# Designing an antibody against a Yersinia DUF1493 family protein

The binder covers a largely helical surface of this Yersinia DUF1493 family protein, where acidic and aromatic side chains lie close together and loops border the helices. It is an antibody Fv with a heavy and a light chain, each numbered sequentially. All structures here are models, so every effect on binding is a prediction and none is a measurement.

Target sequence: MVTDSDIEQRVIELFKKELPLVTTITFKKIPIKVDSVLQENFDFEDISDAADSYFKVFEVNYDNFDWRNYFPWKGKGFFSSKDPIQDKKPLTIRMFVESAKAGRWLYD

Starting design: VH: EVQLVESGGGLVQPGGSLRLSCATSGYTDGFYYIHWMRQAPGKGLEWVAGINVEFGTASHNQRFMDRFTISVDKSTSTAYMQMNSLRAEDTAVYYCARRPMLIFSSPPDDRGVWGQGTLVTVSS VL: DIQMTQSPSSLSASVGDRVTITCRASQDISKRLNWYQQKPGKAPKLLIYYADSLQSGVPSRFSGSGSGTDYTLTISSLQPEDFATYYCQQYRGGPWTFGQGTKVEIK

The predicted pose of the binder on its target:
């Protein structure tokens, strides 16, 4: 019998496997956390490829899933220290975890 | 049916410029990428650039030192590649190809769509 | 850049033979690998996507396998129409790269 804790771990491991490694300027790896905003560290191609695998592996109904709720994500300006104001929803691994538990995408 | 048609190839002198076009027709919802690949005579395939048609976000092979720039006009479903400072080694057939974002969930005929290619010849 | 090393570069085979082509990535590509078939004067045709998923309309004698850095295309029983050049292509990271190709020729 698969538990909710087992589902969470399996989803986290899928995203760790499917997303590329992210490093700092000093080449230190950035760990993937379940509540981190994916758009802050990964571009659309990376996230969409990982999500595609996720929907296949966990058989999650994605009828409600729309990329336009999450992208385009605004980046910082080249010389700006000010974070841009986002008009798109953050996307996190926890959202994928909860949707896998439910069997369908929960966020619209 | 999804179709891709490349155009804009031709003969150009070294240092010249060309703009390639990749027109998409058929059923599409804008959740896909257009990629440019090239193949020099008798050689293998090389990726040049790609663009997300819905969001207009592009990636480029830095091997070309910013000489090639991809863009998209979403209203006409057409991707473009501007090629500047052309060199003899840029002589190749240039293909555009479509890649859906959700490969497993996309209709079968939406995967693996390539145009027929357009020849660019750079010769002095 | 992720380098794709394809082997062999060419092979000769007879109709009915089992053919195996390998592709090795210089780093883990997490199954983001396509296989293409190309005949002279034609655009490449997608055979396999995501390392092991068969594209619609492609005969079941084609199969893909592998994970991590090592990937394989297998043709279980070579047919006359299978004489072509085959390419692997990774899409894990930019620039996306192809193997050098494997030419399959009639013996």
């Amino acid at each position: 019998m698969v538990t909710d804790s087992d589902i969470e771990q399996r989803v986290i491991e899928l995203f760790k496997k499917e997303l590329p490694l992210v490093t700092t300027i000093t080449f230190k790896k950035i760990p993937i956390k379940v509540d981190s905003v994916l758009q802050e560290n990964f571009d659309f191609e990376d996230i969409s490829d990982a999500a595609d695998s996720y929907f296949k592996v966990f058989e999650v109904n994605y009828d409600n899933f729309d990329w336009r709720n999450y992208f385009p994500w605004k980046g910082k300006g080249f010389f700006s220290s000010k974070d841009p104001i986002q008009d798109k929803k953050p996307l996190t691994i926890r959202m994928f975890v909860e949707s896998a538990k439910a069997g369908r995408w929960l966020y619209d | 049916e999804v179709q891709l048609v490349e155009s804009g190839g031709g003969l150009v002198q070294p240092g010249g410029s060309l703009r390639l076009s990749c027109a998409t027709s058929g059923y599409t919802d804008g959740f896909y990428y257009i990629h440019w690949m090239r193949q020099a005579p008798g050689k293998g395939l090389e990726w040049v650039a790609g663009i997300n048609v819905e969001f207009g976000t592009a990636s480029h092979n830095q091997r070309f030192m910013d000489r090639f720039t991809i863009s998209v006009d979403k209203s006409t479903s057409t991707a473009y590649m501007q090629m500047n400072s052309l060199r003899a080694e840029d002589t190749a057939v240039y293909y555009c190809a479509r890649r859906p974002m959700l490969i497993f969930s996309s209709p079968p005929d939406d995967r693996g769509v390539w145009g027929q290619g357009t020849l660019v010849t750079v010769s002095s | 850049d992720i380098q794709m090393t394809q082997s062999p570069s060419s092979l000769s085979a007879s109709v009915g033979d089992r053919v195996t082509i390998t592709c090795r990535a210089s780093q883990d590509i997490s199954k983001r690998l396509n296989w293409y078939q190309q005949k002279p004067g034609k655009a490449p045709k997608l055979l396999i996507y995501y390392a092991d998923s068969l594209q619609s309309g492609v005969p079941s004698r084609f199969s893909g396998s592998g994970s991590g850095t090592d990937y394989t295309l297998t043709i279980s029983s070579l047919q006359p129409e299978d004489f072509a050049t085959y390419y692997c292509q990774q899409y894990r990271g930019g620039p996306w790269t192809f193997g050098q190709g494997t030419k399959v020729e009639i013996k």

Each trial mutates the parent, meaning the strongest design up to that point, and is compared with it. Binder residues are marked heavy or light; all others belong to the target.

## Trial 1

Problem: Is the predicted effect of heavy E54F + heavy R99G + light R32L on affinity positive, negative or null?

Solution: Negative, so the parent stays. In the parent, light R32 in CDR-L1 forms a salt bridge with target E18, heavy E54 grazes R68, and heavy R99 has no stable partner. The variant cannot be placed reliably. Leucine cannot pair with an acid, which may contribute, but the mutations are not tested separately.

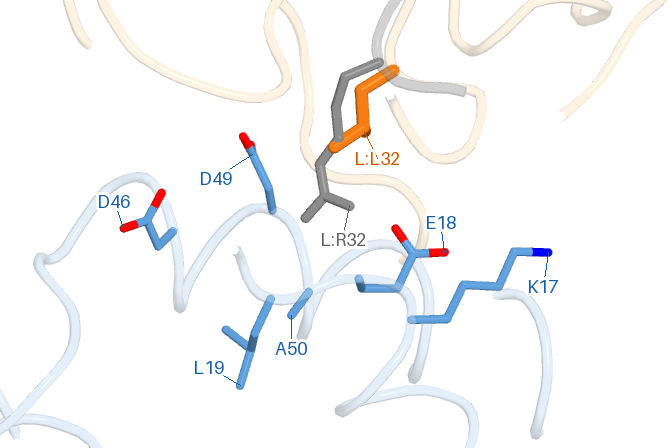
Light R32L near target E18 and D49, with the variant laid onto the parent's pose, the old side chain gray, the new one orange and target residues blue. In every panel, a dashed line is a polar contact in that particular model; the text follows the consensus of the predictions, so the two can differ.

## Trial 2

Problem: If you tried heavy Y33R + heavy M101F + light R32Y, what would you expect for binding?

Solution: A predicted decline, and the parent stays. No dependable pose emerges. The charge facing target E18 is again removed, while heavy M101 in CDR-H3, which rests against F44 and W67, becomes a rigid ring. Heavy Y33, only brushing F44, E45 and S48, becomes charged. Any of these could be responsible.

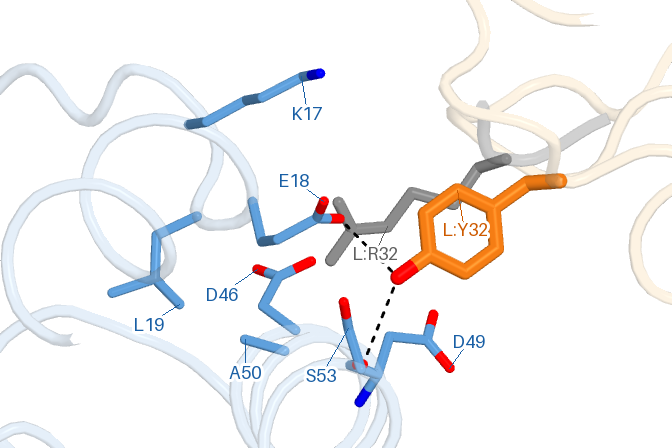
Light R32Y near target E18, D49 and S53.

## Trial 3

Problem: Does heavy F104H make a better or a worse binder in the model?

Solution: Neither; it stays comparable and is not kept. Heavy F104 in CDR-H3 lies against target D52 and K56 and hydrogen-bonds to D52 through its backbone. Histidine holds no steady contact, and heavy S105 leaves Y62. However, the heavy L102 backbone now bonds to D52 and heavy R99 pairs with E45, which may compensate.

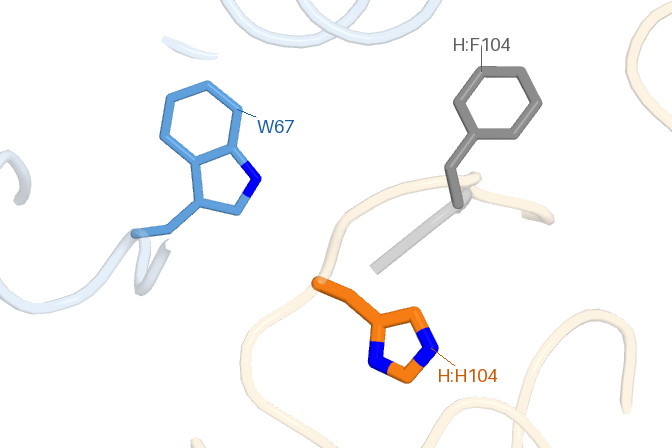
Heavy F104H near target W67, with the parent laid onto the new pose.

## Trial 4

Problem: Is complex formation predicted to be favored or disfavored by heavy Y33F + heavy T57L + heavy R111L?

Solution: Strongly favored, and this becomes the parent. Without its hydroxyl, heavy F33 in CDR-H1 settles against target F44 and E45. Heavy L57 in CDR-H2 reaches F44, F71 and P72, where threonine had no lasting contact. Heavy 111 stays out of contact.

Elsewhere, heavy H35 hydrogen-bonds to E45 and heavy R99 forms a salt bridge with it, although heavy F104 and heavy S105 lose packing. Better coverage of the nonpolar patch around F44 is a plausible explanation, but the credit belongs to the set.

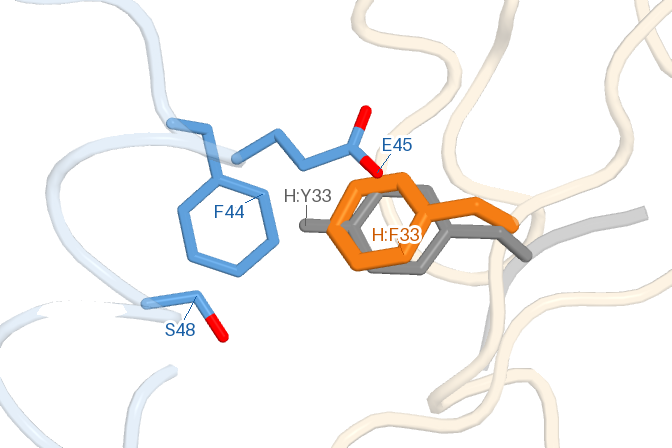
Heavy Y33F beside target F44, E45 and S48.

## Trial 5

Problem: Is the modeled effect of heavy N52R + heavy L102S on affinity positive, negative or null?

Solution: Strongly negative; the parent stays. Heavy N52 sits against target F44, and heavy L102 against D52. The variant has no trustworthy pose. Arginine may crowd the F44 site, and serine may leave too little side chain to cover the helix at D52.

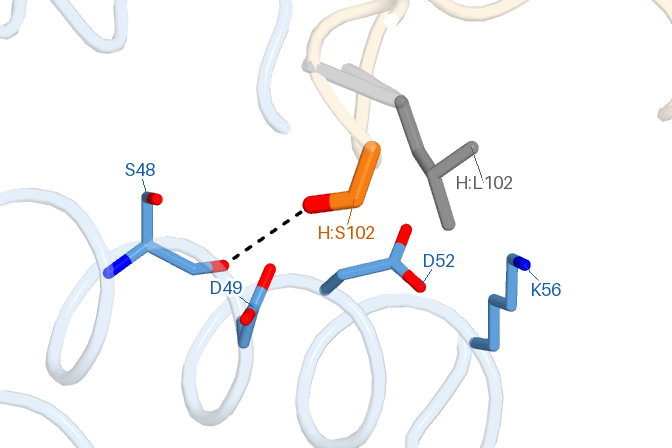
Heavy L102S near target D49, D52 and K56.

## Trial 6

Problem: What would you anticipate for binding from heavy F33L?

Solution: A large predicted decline, so phenylalanine stays. The ring contacts target F44 and E45, whereas the leucine variant finds no convincing pose. Because this mutation stands alone, it suggests that hydrophobicity is not enough here and that the site needs a broad, flat ring.

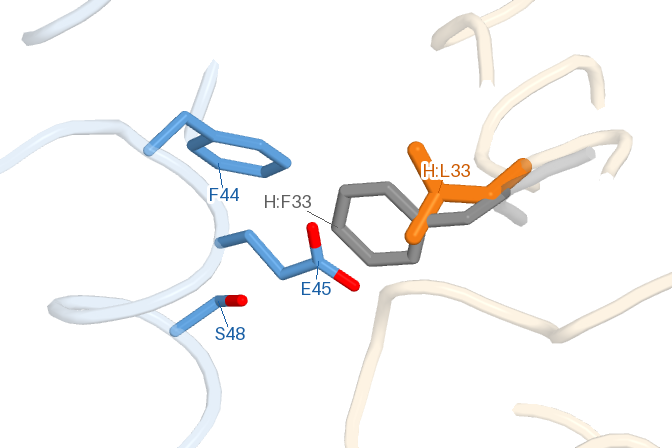
Heavy F33L beside target F44, E45 and S48.

## Trial 7

Problem: Would you expect light R32K to give a better or a worse binder?

Solution: A better one by prediction, and it becomes the parent. Lysine keeps the salt bridge with target E18 and also lies against that residue, so its slimmer tip may fit more closely. Heavy F104 gains contact with target F55 and Y62. The improvement comes despite heavy K74 approaching the like-charged R68, heavy L102 losing its packing against D52, and light R92 losing a hydrogen bond to the E18 backbone.

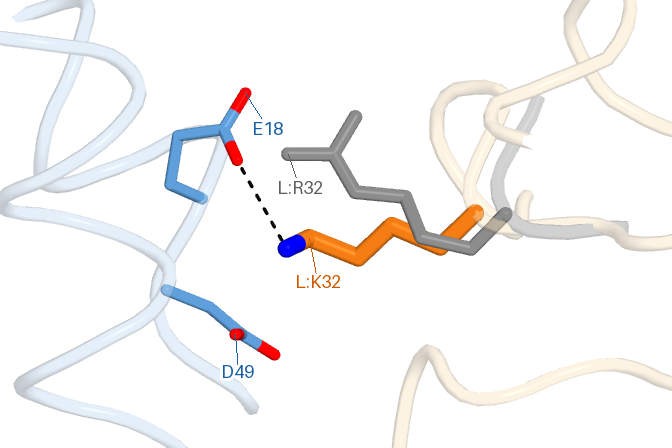
Light R32K near target E18 and D49.

## Trial 8

Problem: In the model, do heavy R99H + heavy M101E favor or disfavor complex formation?

Solution: They strongly disfavor it and are dropped. In the parent, heavy R99 bridges target E45 and D49, while heavy M101 touches F44 and W67. The variant's placement is uncertain. Histidine is shorter than arginine and mostly neutral, and glutamate brings negative charge to aromatic rings flanked by acids, so both are plausibly mismatched.

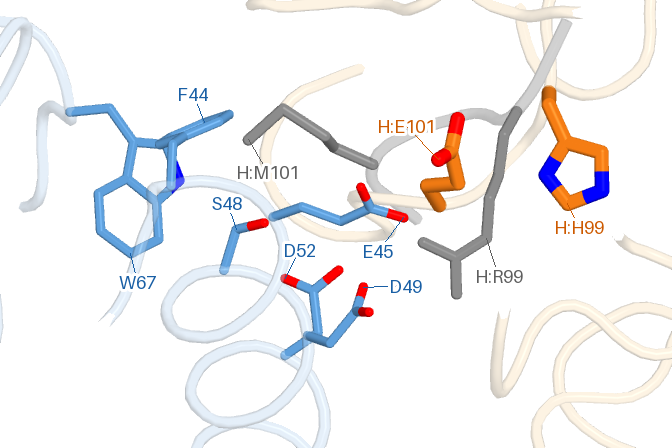
Heavy R99H + heavy M101E near target F44, E45, D49 and W67.

## Trial 9

Problem: Is the computed effect of heavy M101H on affinity positive, negative or null?

Solution: Negative; the parent stays. Histidine gives up methionine's contacts with target F44 and W67, instead touching S48 and hydrogen-bonding to S48 and D52. Heavy L57 also loses F71. The new hydrogen bonds, which must compete with water, apparently do not repay the lost nonpolar contact.

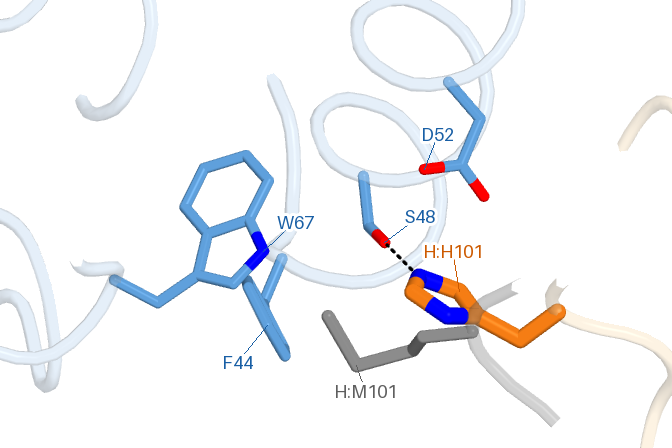
Heavy M101H among target F44, S48, D52 and W67.

## Trial 10

Problem: If you tried heavy F31V + heavy I103L + heavy F104L, how would you expect binding to respond?

Solution: With a steep predicted decline, so none is kept. Heavy 31 in CDR-H1 trades target W67 and R68 for F44. Heavy 103 keeps target F55 and Y62 but loses D52 and K56. Heavy 104 retains only W67, letting go of target F55, Y62 and F65. The heavy L102 backbone bond to D52 also disappears. Together, the smaller or reshaped side chains seem to cover this aromatic surface poorly.

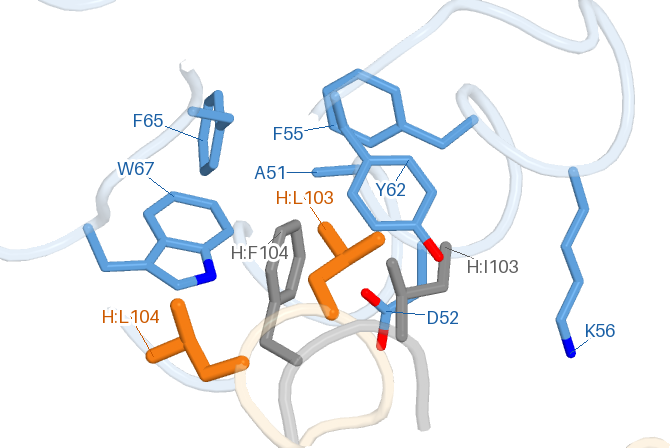
Heavy I103L + heavy F104L near target F55, Y62, F65 and W67.

## Trial 11

Problem: Are heavy F55T + heavy L57N + light R92Q predicted to make a better or a worse binder?

Solution: A much worse one; the parent stays. Heavy F55 in CDR-H2 spans target F44, W67, R68, F71 and P72, with heavy L57 sharing that patch. Light R92 in CDR-L3 hydrogen-bonds to the L19 backbone. No reliable complex is modeled for the variant. Small polar groups probably suit the hydrophobic patch badly, though the light mutation may also contribute.

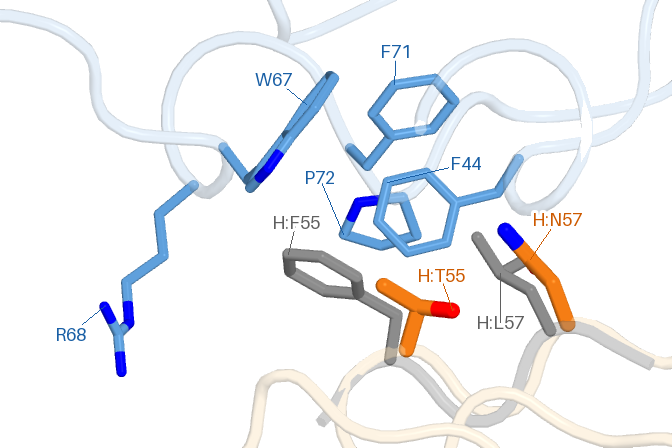
Heavy F55T + heavy L57N near target F44, W67, F71 and P72, with the variant laid onto the parent's pose.

## Trial 12

Problem: Is complex formation expected to be favored or disfavored by heavy N52S + heavy G56E + heavy L102F?

Solution: Favored in the model, giving a new parent. Heavy S52 still touches target F44, and heavy 56 has no steady partner before or after. Heavy F102 keeps the backbone bond to D52 and adds ring contact with D52 and K56. Heavy K74 moves away from R68, while heavy F104 loses target F55 and Y62. The added packing and reduced repulsion could both help, but no mutation is isolated.

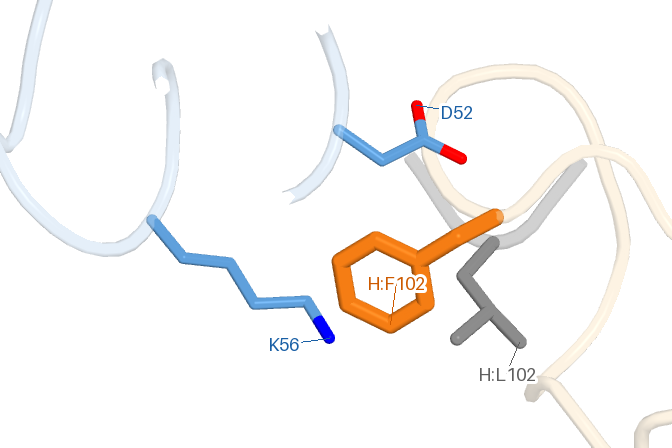
Heavy L102F beside target D52 and K56.

## Trial 13

Problem: Is the predicted effect of heavy F55V on affinity positive, negative or null?

Solution: Negative, so it is dropped. Valine still meets target F44, F71 and P72 but no longer reaches W67 or R68. Heavy L57 loses F44, although light R92 gains P20. A large ring appears necessary to span the whole patch.

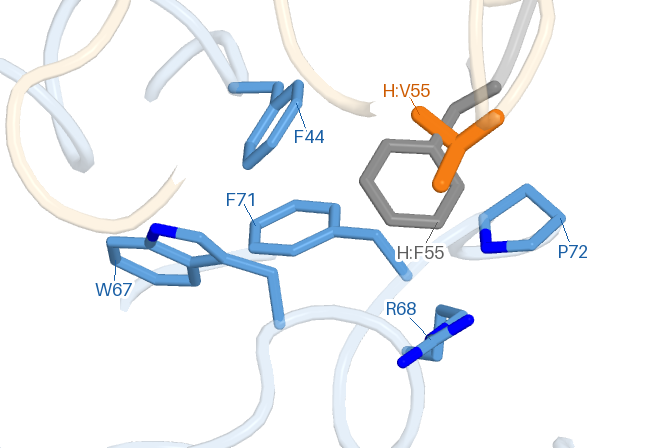
Heavy F55V among target F44, W67, R68, F71 and P72.

## Trial 14

Problem: What binding outcome would you anticipate from heavy F31Y + light K32F + light G93A?

Solution: A predicted decline; the parent stays. Heavy Y31 exchanges packing against target W67 and R68 for a hydrogen bond to R68. Light F32 touches E18 but cannot form the salt bridge, and light 93 only skims P20 either way. Light R92 gains a bond to the E18 backbone. Every variant without a positive charge at light 32 has fared worse, though always with other mutations present.

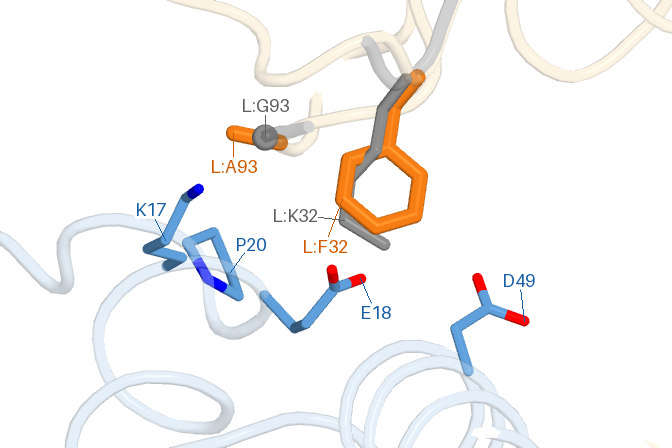
Light K32F + light G93A near target E18, P20 and D49.

## Trial 15

Problem: Do light Y50W + light R92G + light W96L yield a better or a worse modeled binder?

Solution: A far worse one, and they are discarded. Light 50 in CDR-L2 swaps a hydrogen bond to target E18 for contact with K56. In CDR-L3, glycine loses arginine's bonds to the K17 and L19 backbone, and leucine loses tryptophan's contact with E45. New CDR-L1 contacts with K17, E18 and D49 apparently cannot make up for these losses.

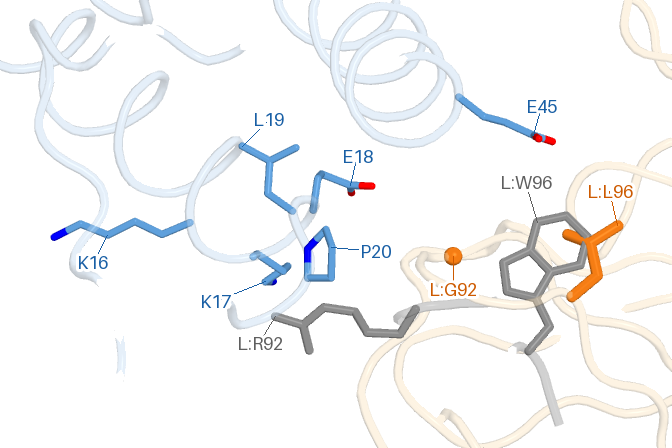
Light R92G + light W96L near target K17, L19 and E45.

## Trial 16

Problem: Do heavy D29F + heavy M101I favor or disfavor the predicted complex?

Solution: They favor it, and both are kept. Heavy 29 makes no stable contact in either form. Heavy I101 holds target F44 but releases W67, while heavy F102 gains target A51 and F55 and a backbone hydrogen bond to W67. Heavy F31 loses R68, and heavy L57 loses F44 and F71. Branched isoleucine may help reseat CDR-H3, but these mixed changes do not clearly explain the gain or assign it to either mutation.

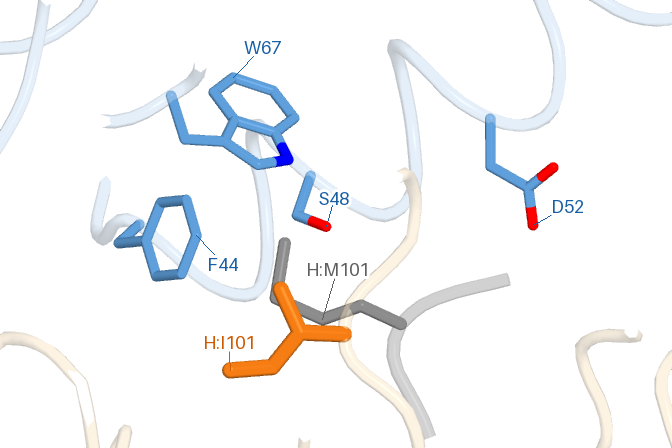
Heavy M101I among target F44, S48, D52 and W67.

## What this target wants

The best design comes from trial 16. It has a confidently modeled interface and is predicted to bind far better than the start. It carries heavy D29F + Y33F + N52S + G56E + T57L + M101I + L102F + R111L, together with light R32K.

Final design: VH: EVQLVESGGGLVQPGGSLRLSCATSGYTFGFYFIHWMRQAPGKGLEWVAGISVEFELASHNQRFMDRFTISVDKSTSTAYMQMNSLRAEDTAVYYCARRPIFIFSSPPDDLGVWGQGTLVTVSS VL: DIQMTQSPSSLSASVGDRVTITCRASQDISKKLNWYQQKPGKAPKLLIYYADSLQSGVPSRFSGSGSGTDYTLTISSLQPEDFATYYCQQYRGGPWTFGQGTKVEIK

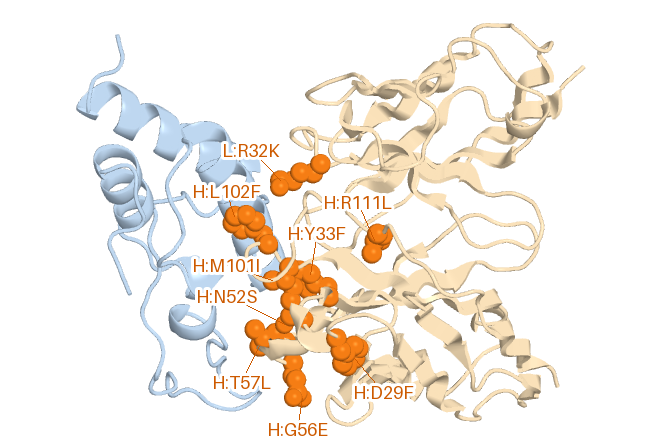
The whole final complex, with the target pale blue, the binder pale orange and side chains that differ from the start shown as orange spheres.

The predictions favor nonpolar cover for target F44 and the neighboring W67, F71 and P72. Phenylalanine at heavy 33 and heavy 55 has the most direct support, accompanied by aliphatic side chains at heavy 57 and heavy 101. Heavy F102, I103 and F104 extend that cover across target F55, Y62, F65 and W67, although heavy 104 tolerates histidine in the starting design.

They also favor complementary charges: lysine at light 32 for target E18, arginine at heavy 99 for E45 and D49, and glutamate at heavy 54 for R68. Heavy H35 and light W96 flank E45, and light R92 bonds to the K17 and L19 backbone. Apart from the preference for lysine over arginine at light 32, these roles rest on modeled contacts or combined mutations.

The models argue against shrinking the rings at heavy 33 and heavy 55, putting a polar side chain at heavy 101, or removing the positive charges that face the target's acids.